The target was the DNA-binding protein H-NS from Alphaproteobacteria, possibly a single domain of it.

Target sequence: MNLDKMNKAELLELQKKVGAAVKNYDDRIRAEAQNKLEAMAKEMGFSLADFTGGKKGKATSAAPKYVHPENPGKTWSGRGRQPQWFKDAIDSGKKPEDLAI

Starting antibody Fv, numbered sequentially along each chain: VH: QVQLQESGPGLVKPSETLSLTCTVSGGSVSSHFWSWIRQPPGKGLEWIGYIYNDRRKNYNPSLKSRVTISVDTAKNQFSLNLNSVTAADTAVYYCARNAYIPNLLGVWSIVLDVWGQGTPVTVSS VL: DIVMTQSPLSLPVTPGEPASMSCRSSQSLEDDDGNDKLDWYLQKPGQSPQLLIYLASSRFSGVSDRFSGSGSGTNFTLKISRVEAEDVGVYYCMQMLEQPITFGPGTKVDIK

Structure prediction before any mutation:
């Protein structure tokens, strides 16, 4: 592409087209990445929704909502079976809000 | 992005208290667990303790009798006080953020994802 | 306390070749859900540590795919598929299963 042979109007039109292409580039790459992640999840028997929560069982993986009072490595999403440490804390008089993050 | 910067005196006399502050930029001190870690010259890393919300604290048992960690939300800082220091407390002191992150399988773990640059502290007469 | 050990303590490497190092724990790092709470950190010369691997095998964002972690229970390995000069430093494993958090003594990686 020889920019020195283009007049000003041609250069302005090219600038506009490049700007539009740049804006769309991120959207296209994001869409491609999402499609690859969906395909990988599907090959393993899941959908991306299974990883964002909302389904029962060990395939559900929601972000931590509660944290063990003495060990930040022990968490619970608030979904599924309550951990014994959560039950013990409630039984000792703590409230769920005392354990929330 | 979130950045951490340690500050405090580089020289502390034996038997006195070492006081360090970590200033949090680009985020809130209230949003995460925060750790202090130290590294004596030519040696490995030792975890000192963590804090969340100035209420949830835990200290390494080896230092527990001498350590206090606290949060100042108004200054967006958290601090370390180590009492009755000796030459064995000479080290580089790091502050670090404990963050919960997922892996690709959606398993969540707590990690030390952001570290300060470290501040050297010498305990000497 | 969970005692972490690492071998070798010193690992001379040749650029372009693979490297491997081990971390052992005094007890299993597997949590109730079957996940190994073992992380790897790199401390380059003159720098603070940086996270490489968490949950034994998961690469942290921005970490080169030349790094891979493996192992379970009490025995873990970090591998570099092709060593580069920027990989020089001390590699620490760390357990987050139980308090207090403990680090291994480090494996110092240097160019031969």
């Amino acid at each position: 592409m020889n920019l020195d042979k283009m007049n000003k109007a041609e250069l302005l039109e090219l600038q506009k087209k490049v700007g539009a292409a740049v804006k769309n580039y991120d959207d296209r790459i994001r869409a491609e990445a999402q499609n690859k992640l969906e395909a990988m999840a599907k090959e393993m028997g899941f959908s991306l929704a299974d990883f964002t929560g909302g389904k029962k069982g060990k395939a559900t993986s929601a972000a931590p909502k509660y944290v063990h009072p003495e060990n930040p490595g022990k968490t619970w999403s608030g979904r599924g079976r309550q951990p014994q440490w959560f039950k013990d804390a409630i039984d000792s008089g703590k409230k769920p809000e005392d354990l929330a993050i | 992005q979130v950045q951490l910067q340690e500050s405090g005196p580089g020289l502390v006399k034996p038997s006195e208290t070492l006081s360090l502050t970590c200033t949090v930029s680009g985020g809130s001190v209230s949003s995460h667990f925060w750790s202090w870690i130290r590294q004596p010259p030519g040696k490995g890393l030792e975890w000192i303790g963590y804090i969340y919300n100035d209420r949830r604290k835990n200290y390494n048992p080896s230092l527990k009798s001498r350590v206090t960690i606290s949060v100042d939300t108004a200054k967006n800082q958290f601090s370390l006080n180590l009492n009755s220091v000796t030459a064995a407390d000479t080290a580089v002191y790091y502050c670090a953020r404990n963050a919960y992150i997922p892996n690709l399988l959606g398993v969540w773990s707590i990690v030390l994802d952001v570290w300060g640059q470290g501040t050297p502290v010498t305990v000497s007469s | 306390d969970i005692v972490m050990t690492q071998s070798p303590l010193s690992l001379p490497v040749t650029p372009g070749e693979p490297a491997s190092m081990s971390c052992r724990s005094s007890q299993s790092l597997e949590d109730d859900d079957g996940n190994d709470k073992l992380d790897w950190y790199l401390q380059k010369p003159g720098q603070s540590p940086q996270l490489l691997i968490y949950l034994a095998s998961s690469r942290f964002s921005g970490v080169s795919d030349r790094f891979s972690g493996s192992g379970s229970g009490t025995n873990f390995t970090l591998k570099i598929s092709r060593v580069e000069a920027e990989d020089v430093g001390v590699y620490y494993c760390m357990q987050m299963l139980e308090q207090p958090i403990t680090f291994g003594p480090g494996t110092k990686v240097d160019i031969k």

All structures and changes in binding were computed, and none was measured in the laboratory.

The first mutant combined VH R56P, VH Y100V and VL E98Q, and its predicted binding was worse than that of the starting design. VH R56 had hydrogen-bonded to the backbone of target D98, L99 and A100, while VH Y100 had packed against target P64, V67, P72, T75 and I101. VL E98 had only grazed target N71. The mutant could not be placed reliably, and no single mutation could be blamed, so the start remained the working design.

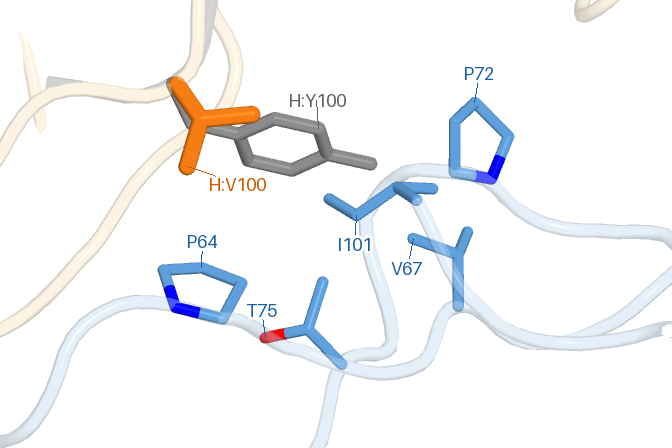
VH Y100V overlaid on the earlier pose near target P64, V67, P72, T75 and I101, with the old side chain gray, the new one orange and the target blue. Dashes in these pictures mark polar contacts in a single prediction; some don't hold up in repeat predictions, and the text doesn't count them.

The mutation VH R55K, in CDR-H2, kept predicted binding steady. The pose shifted, but neither basic side chain made a lasting contact with the target, and the arginine was retained.

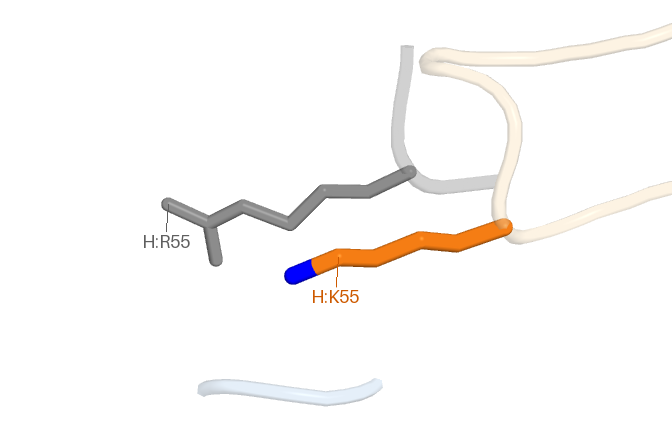
VH R55K, with no target residue near enough to be drawn.

With VH I110L, in CDR-H3, computed binding stayed put. Isoleucine had packed against target P72, and leucine, in a shifted pose, met both P72 and G73. Either aliphatic shape seemed to suit the proline ring, and the working design was unchanged.

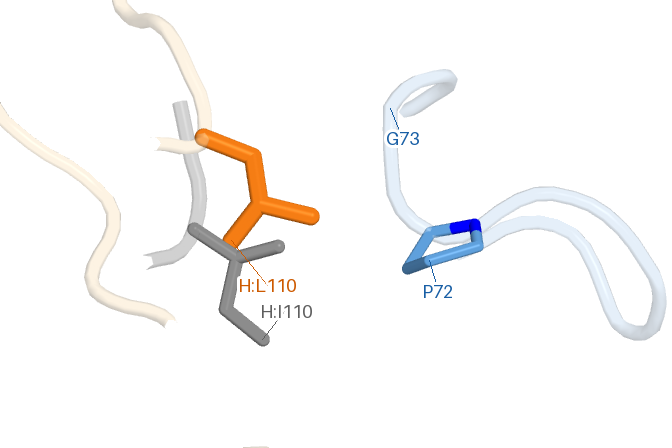
VH I110L beside target P72 and G73.

The VL Q99F mutant tied with the working design on predicted affinity. The CDR-L3 glutamine had brushed target E70, N71 and P72, and phenylalanine brushed only the first two, while VH Y100 lost its packing on P72. The added ring found no substantial contact and was not kept.

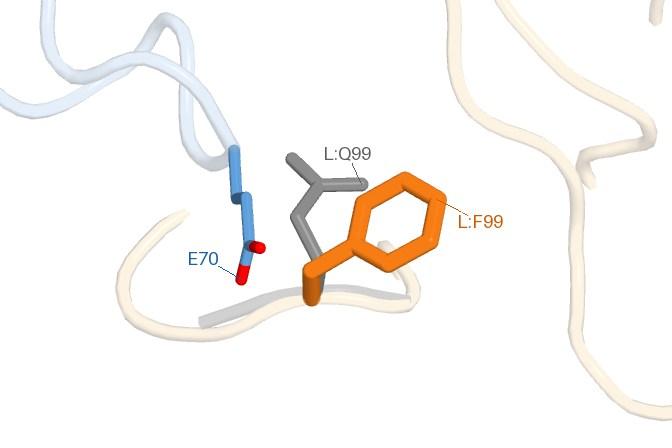
VL Q99F near target E70, with the old binder overlaid on the new pose.

The VL I101W mutant appeared in the model to bind more strongly than the working design. Isoleucine had made no stable contact, whereas tryptophan reached target P72, plausibly because its broad ring could cover the proline. VH V107 also gained packing on target A59, and VL Q99 replaced VH N58 in hydrogen-bonding to the backbone of target E70. This mutant became the working design.

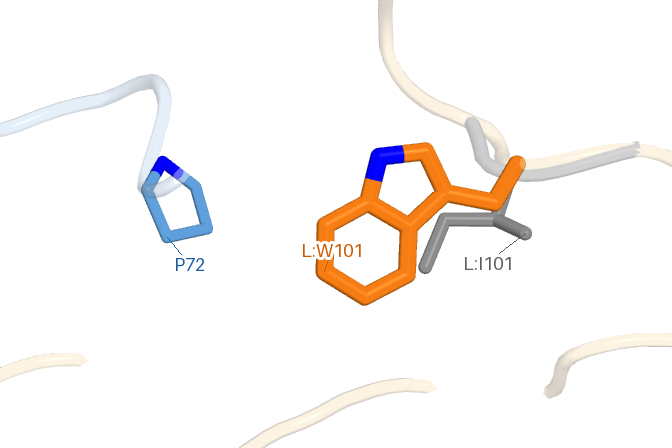
VL I101W beside target P72, with the old binder overlaid on the new pose.

For VL Q99E, the computed outcome was negative for binding. Glutamate lost the bond to the target E70 backbone and only skimmed E70, N71 and P72. The contacts from VH R56 to target A100 and from VH V107 to target A59 also disappeared. A negative charge was probably unwelcome beside the acidic E70, and the mutation was dropped.

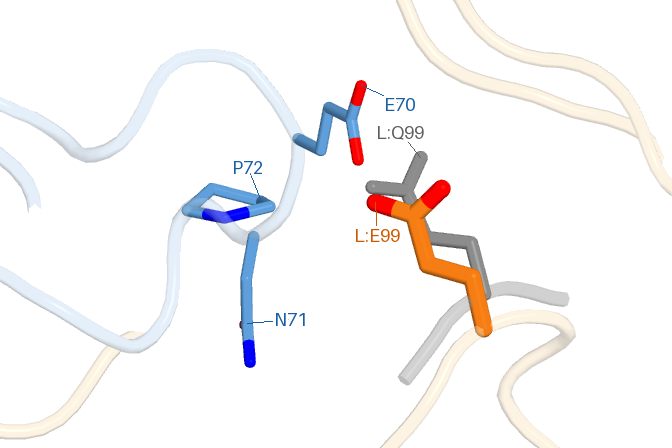
VL Q99E near target E70, N71 and P72.

Predicted binding after VH Y100N was far worse than that of the working design, and no reliable pose emerged. The CDR-H3 tyrosine had packed against five target residues and hydrogen-bonded to the backbone of target P72. A small, polar asparagine presumably could not fill this largely nonpolar site, so tyrosine stayed.

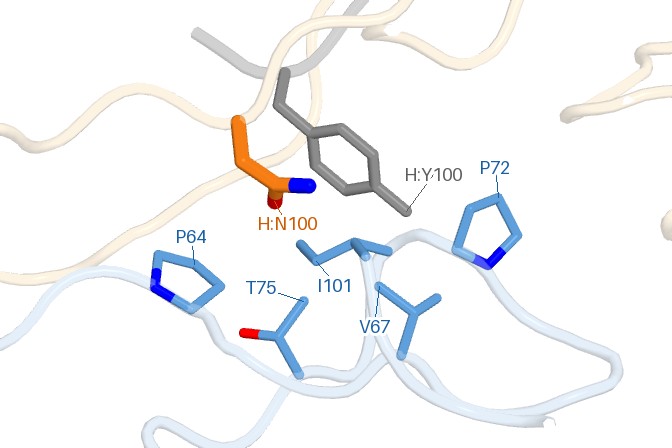
VH Y100N with target P64, V67, P72, T75 and I101.

The mutation VH R56F raised predicted binding and was carried forward. In place of arginine's bonds to the backbone of target D98, L99 and A100, phenylalanine packed against target V67, P69 and L99, although VH Y100 lost contact with V67. The neighbouring VH R55 now bonded to the backbone of target E97, D98 and A100. The gain may have come from this division of labour, with a ring on the hydrophobic patch and a basic residue supplying the hydrogen bonds.

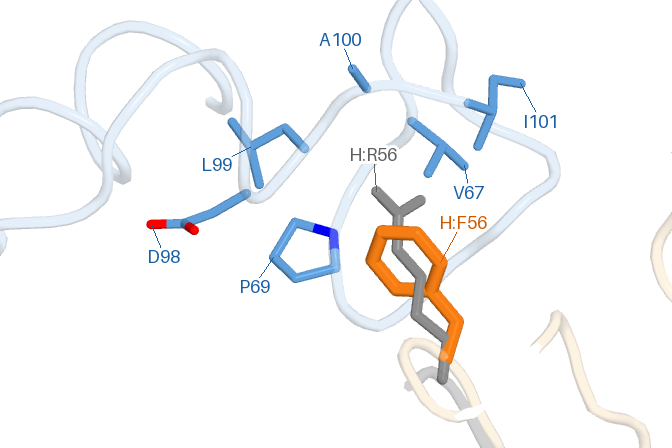
VH R56F with target V67, P69 and D98 to I101, with the old binder overlaid on the new pose.

When VH Y100W, G106D and V107F were combined, computed binding went down sharply. VH G106 had only grazed target A59 and T60, and VH V107 had no stable contact in the working design, so the tyrosine was the only substantial contact replaced. Tryptophan may have fitted its site poorly, but the mutations were not separated and the pose was too uncertain to tell. None was kept.

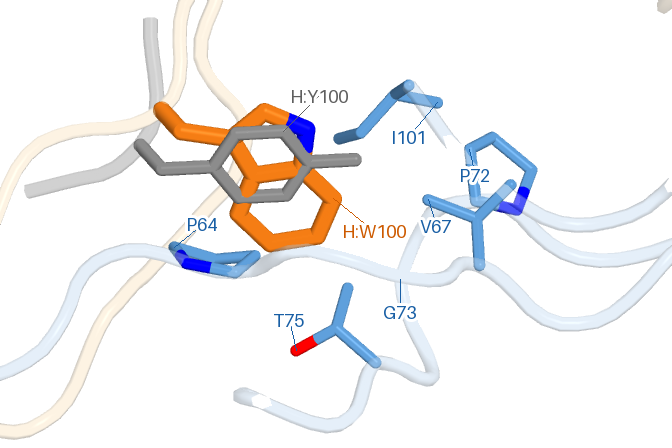
VH Y100W with target P64, V67, P72, G73, T75 and I101.

Tested on the current working design, VH I110L tied on predicted affinity. Leucine packed against target P72 as isoleucine had, and the bond from the VL L97 backbone to target N71 was lost at no evident cost. Isoleucine was retained.

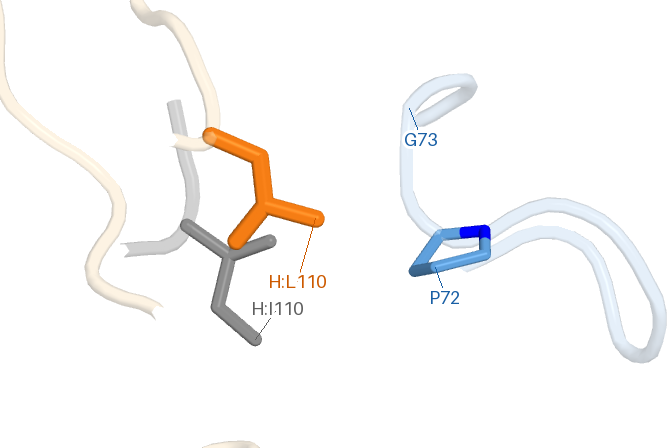
VH I110L next to target P72 and G73.

The mutant carrying VL D32F, G34Q and Q99S was expected to bind less strongly than the working design. In a shifted pose, VL F32 gained packing on target P83, VL Q34 grazed target K55 as glycine had, and VL S99 lost the bond to target E70. VH N58 recovered that bond, VL E98 formed a salt bridge with target K74, and VL W101 bonded to target N71. However, VH R55, VH F56 and VL K37 lost contacts with target D98, P69 and G73, respectively. The new contacts apparently did not compensate, and the set was discarded.

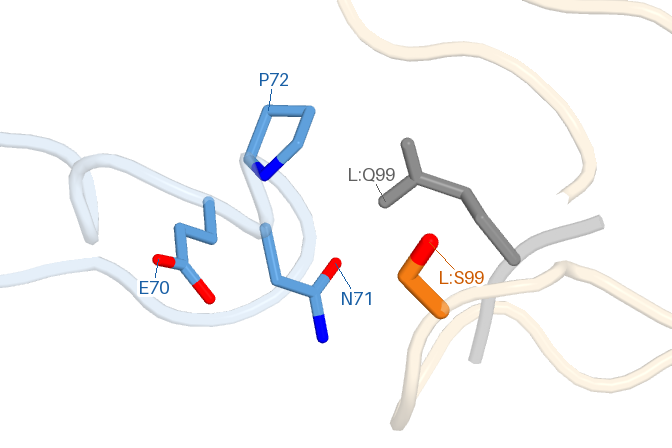
VL Q99S near target E70, N71 and P72.

For VH R55P with VL L97I and Q99G, the computed outcome was strongly negative for binding. Proline, which cannot donate a hydrogen bond, lost all of arginine's bonds to the target backbone, and glycine lost the bond to target E70. VL I97 preserved the backbone bond to target N71. The proline was a likely cause, though it was not tested alone, and the working design stood.

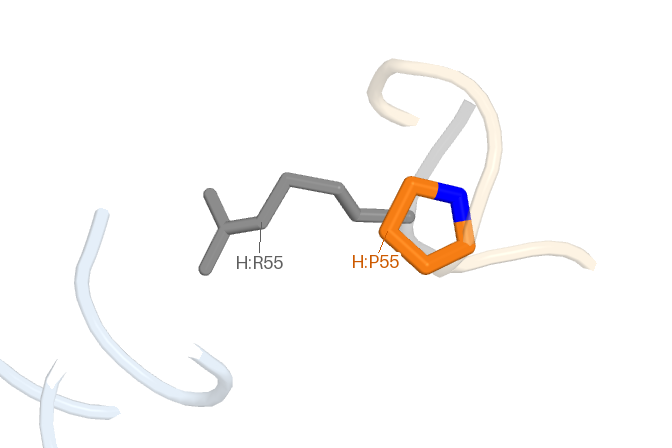
VH R55P, with the old binder overlaid on the new pose and no target residue near enough to be drawn.

Predicted binding after VH R55K, VL R59N and VL Q99V was better than that of the working design, and all three were carried forward. Lysine kept the bonds to the backbone of target E97 and A100 and packed against target D98. VL position 59 made no stable contact before or after. Valine only brushed target E70, whose backbone bonded to VH N58 instead. These contacts did not clearly explain the gain, and no one mutation could be credited.

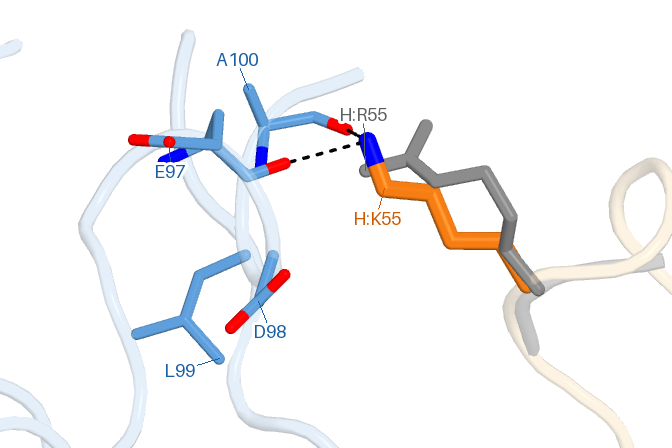
VH R55K with target E97, D98, L99 and A100, with the old binder overlaid on the new pose.

The mutation VH Y52R lowered predicted binding greatly and was rejected. Arginine still packed against target I101, as tyrosine had, but VH F56 lost its own contact with that residue. VH K55 exchanged its two backbone bonds for a salt bridge with target D98. The tyrosine ring may therefore have both suited the nonpolar I101 and helped to position its CDR-H2 neighbours.

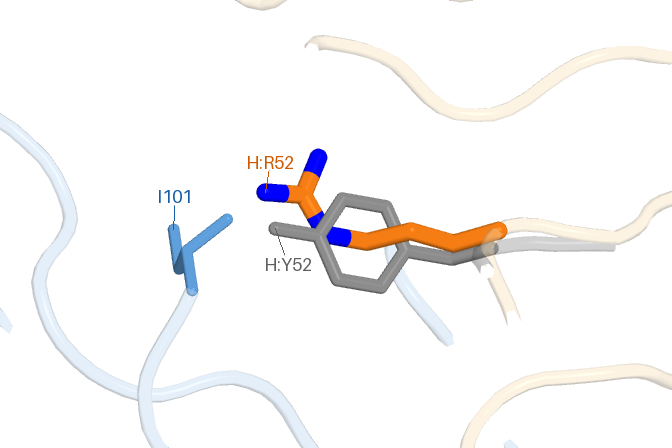
VH Y52R beside target I101, with the old binder overlaid on the new pose.

With VH V107I, computed binding held level. Neither residue touched the target consistently, so the extra carbon seemed to have nothing to act on, and valine stayed.

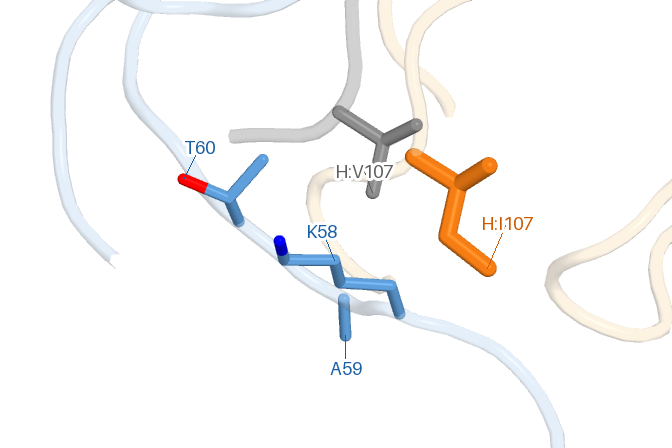
VH V107I near target K58, A59 and T60.

The VH K55I mutant lost to the working design on predicted affinity and was not kept. The pose shifted, and isoleucine merely grazed target D98, with no bonds to E97 or A100. This end of the target apparently called for the long, charged hydrogen-bond donor that lysine or arginine provided.

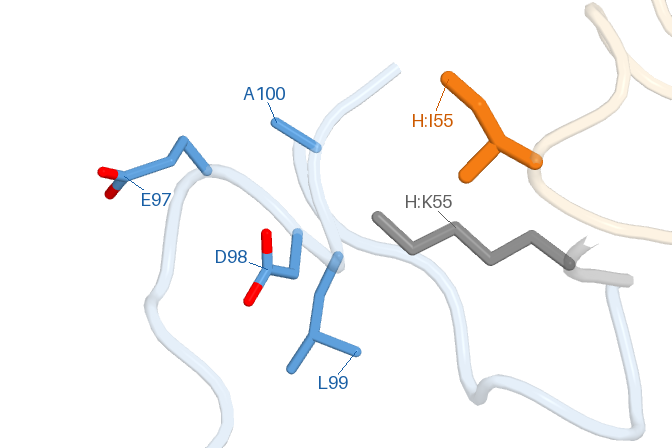
VH K55I with target E97, D98, L99 and A100.

The best design overall carried VH R55K and R56F together with VL R59N, Q99V and I101W. It was predicted to bind far better than the start, with a confidently modelled interface.

Final sequence: VH: QVQLQESGPGLVKPSETLSLTCTVSGGSVSSHFWSWIRQPPGKGLEWIGYIYNDKFKNYNPSLKSRVTISVDTAKNQFSLNLNSVTAADTAVYYCARNAYIPNLLGVWSIVLDVWGQGTPVTVSS VL: DIVMTQSPLSLPVTPGEPASMSCRSSQSLEDDDGNDKLDWYLQKPGQSPQLLIYLASSNFSGVSDRFSGSGSGTNFTLKISRVEAEDVGVYYCMQMLEVPWTFGPGTKVDIK

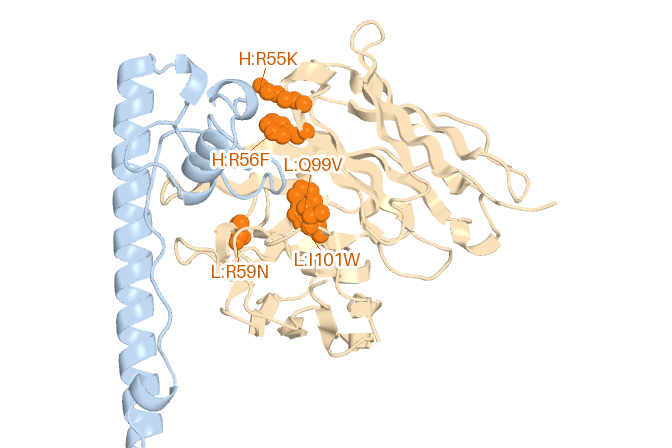
The final complex, with the target pale blue, the binder pale orange and the side chains that differ from the start shown as orange spheres.

Taken together, the predictions favoured aromatic cover for the target's prolines and hydrophobic side chains. Target P72 was the centre, met by VH F33, Y50, Y100 and I110 and by VL W101, with leucine serving equally at VH 110. VH Y100 also spanned target P64, T75 and I101, while VH W108 covered target A62 to P64. VH F56 lay on target P69, L99 and I101, and VH Y52 on I101. The polar contacts went mainly to the target's backbone: VH K55 to E97 and A100, VH N58 to E70, and VL K37 to G73. With phenylalanine at VH 56, the predictions favoured lysine or arginine at VH 55.

They disfavoured replacing VH Y100, since every mutant that did so lost a reliable pose, as well as arginine at VH 52, a side chain unable to donate hydrogen bonds at VH 55, and glutamate at VL 99 beside target E70. Conservative changes at positions out of contact with the target offered no predicted gain when made alone.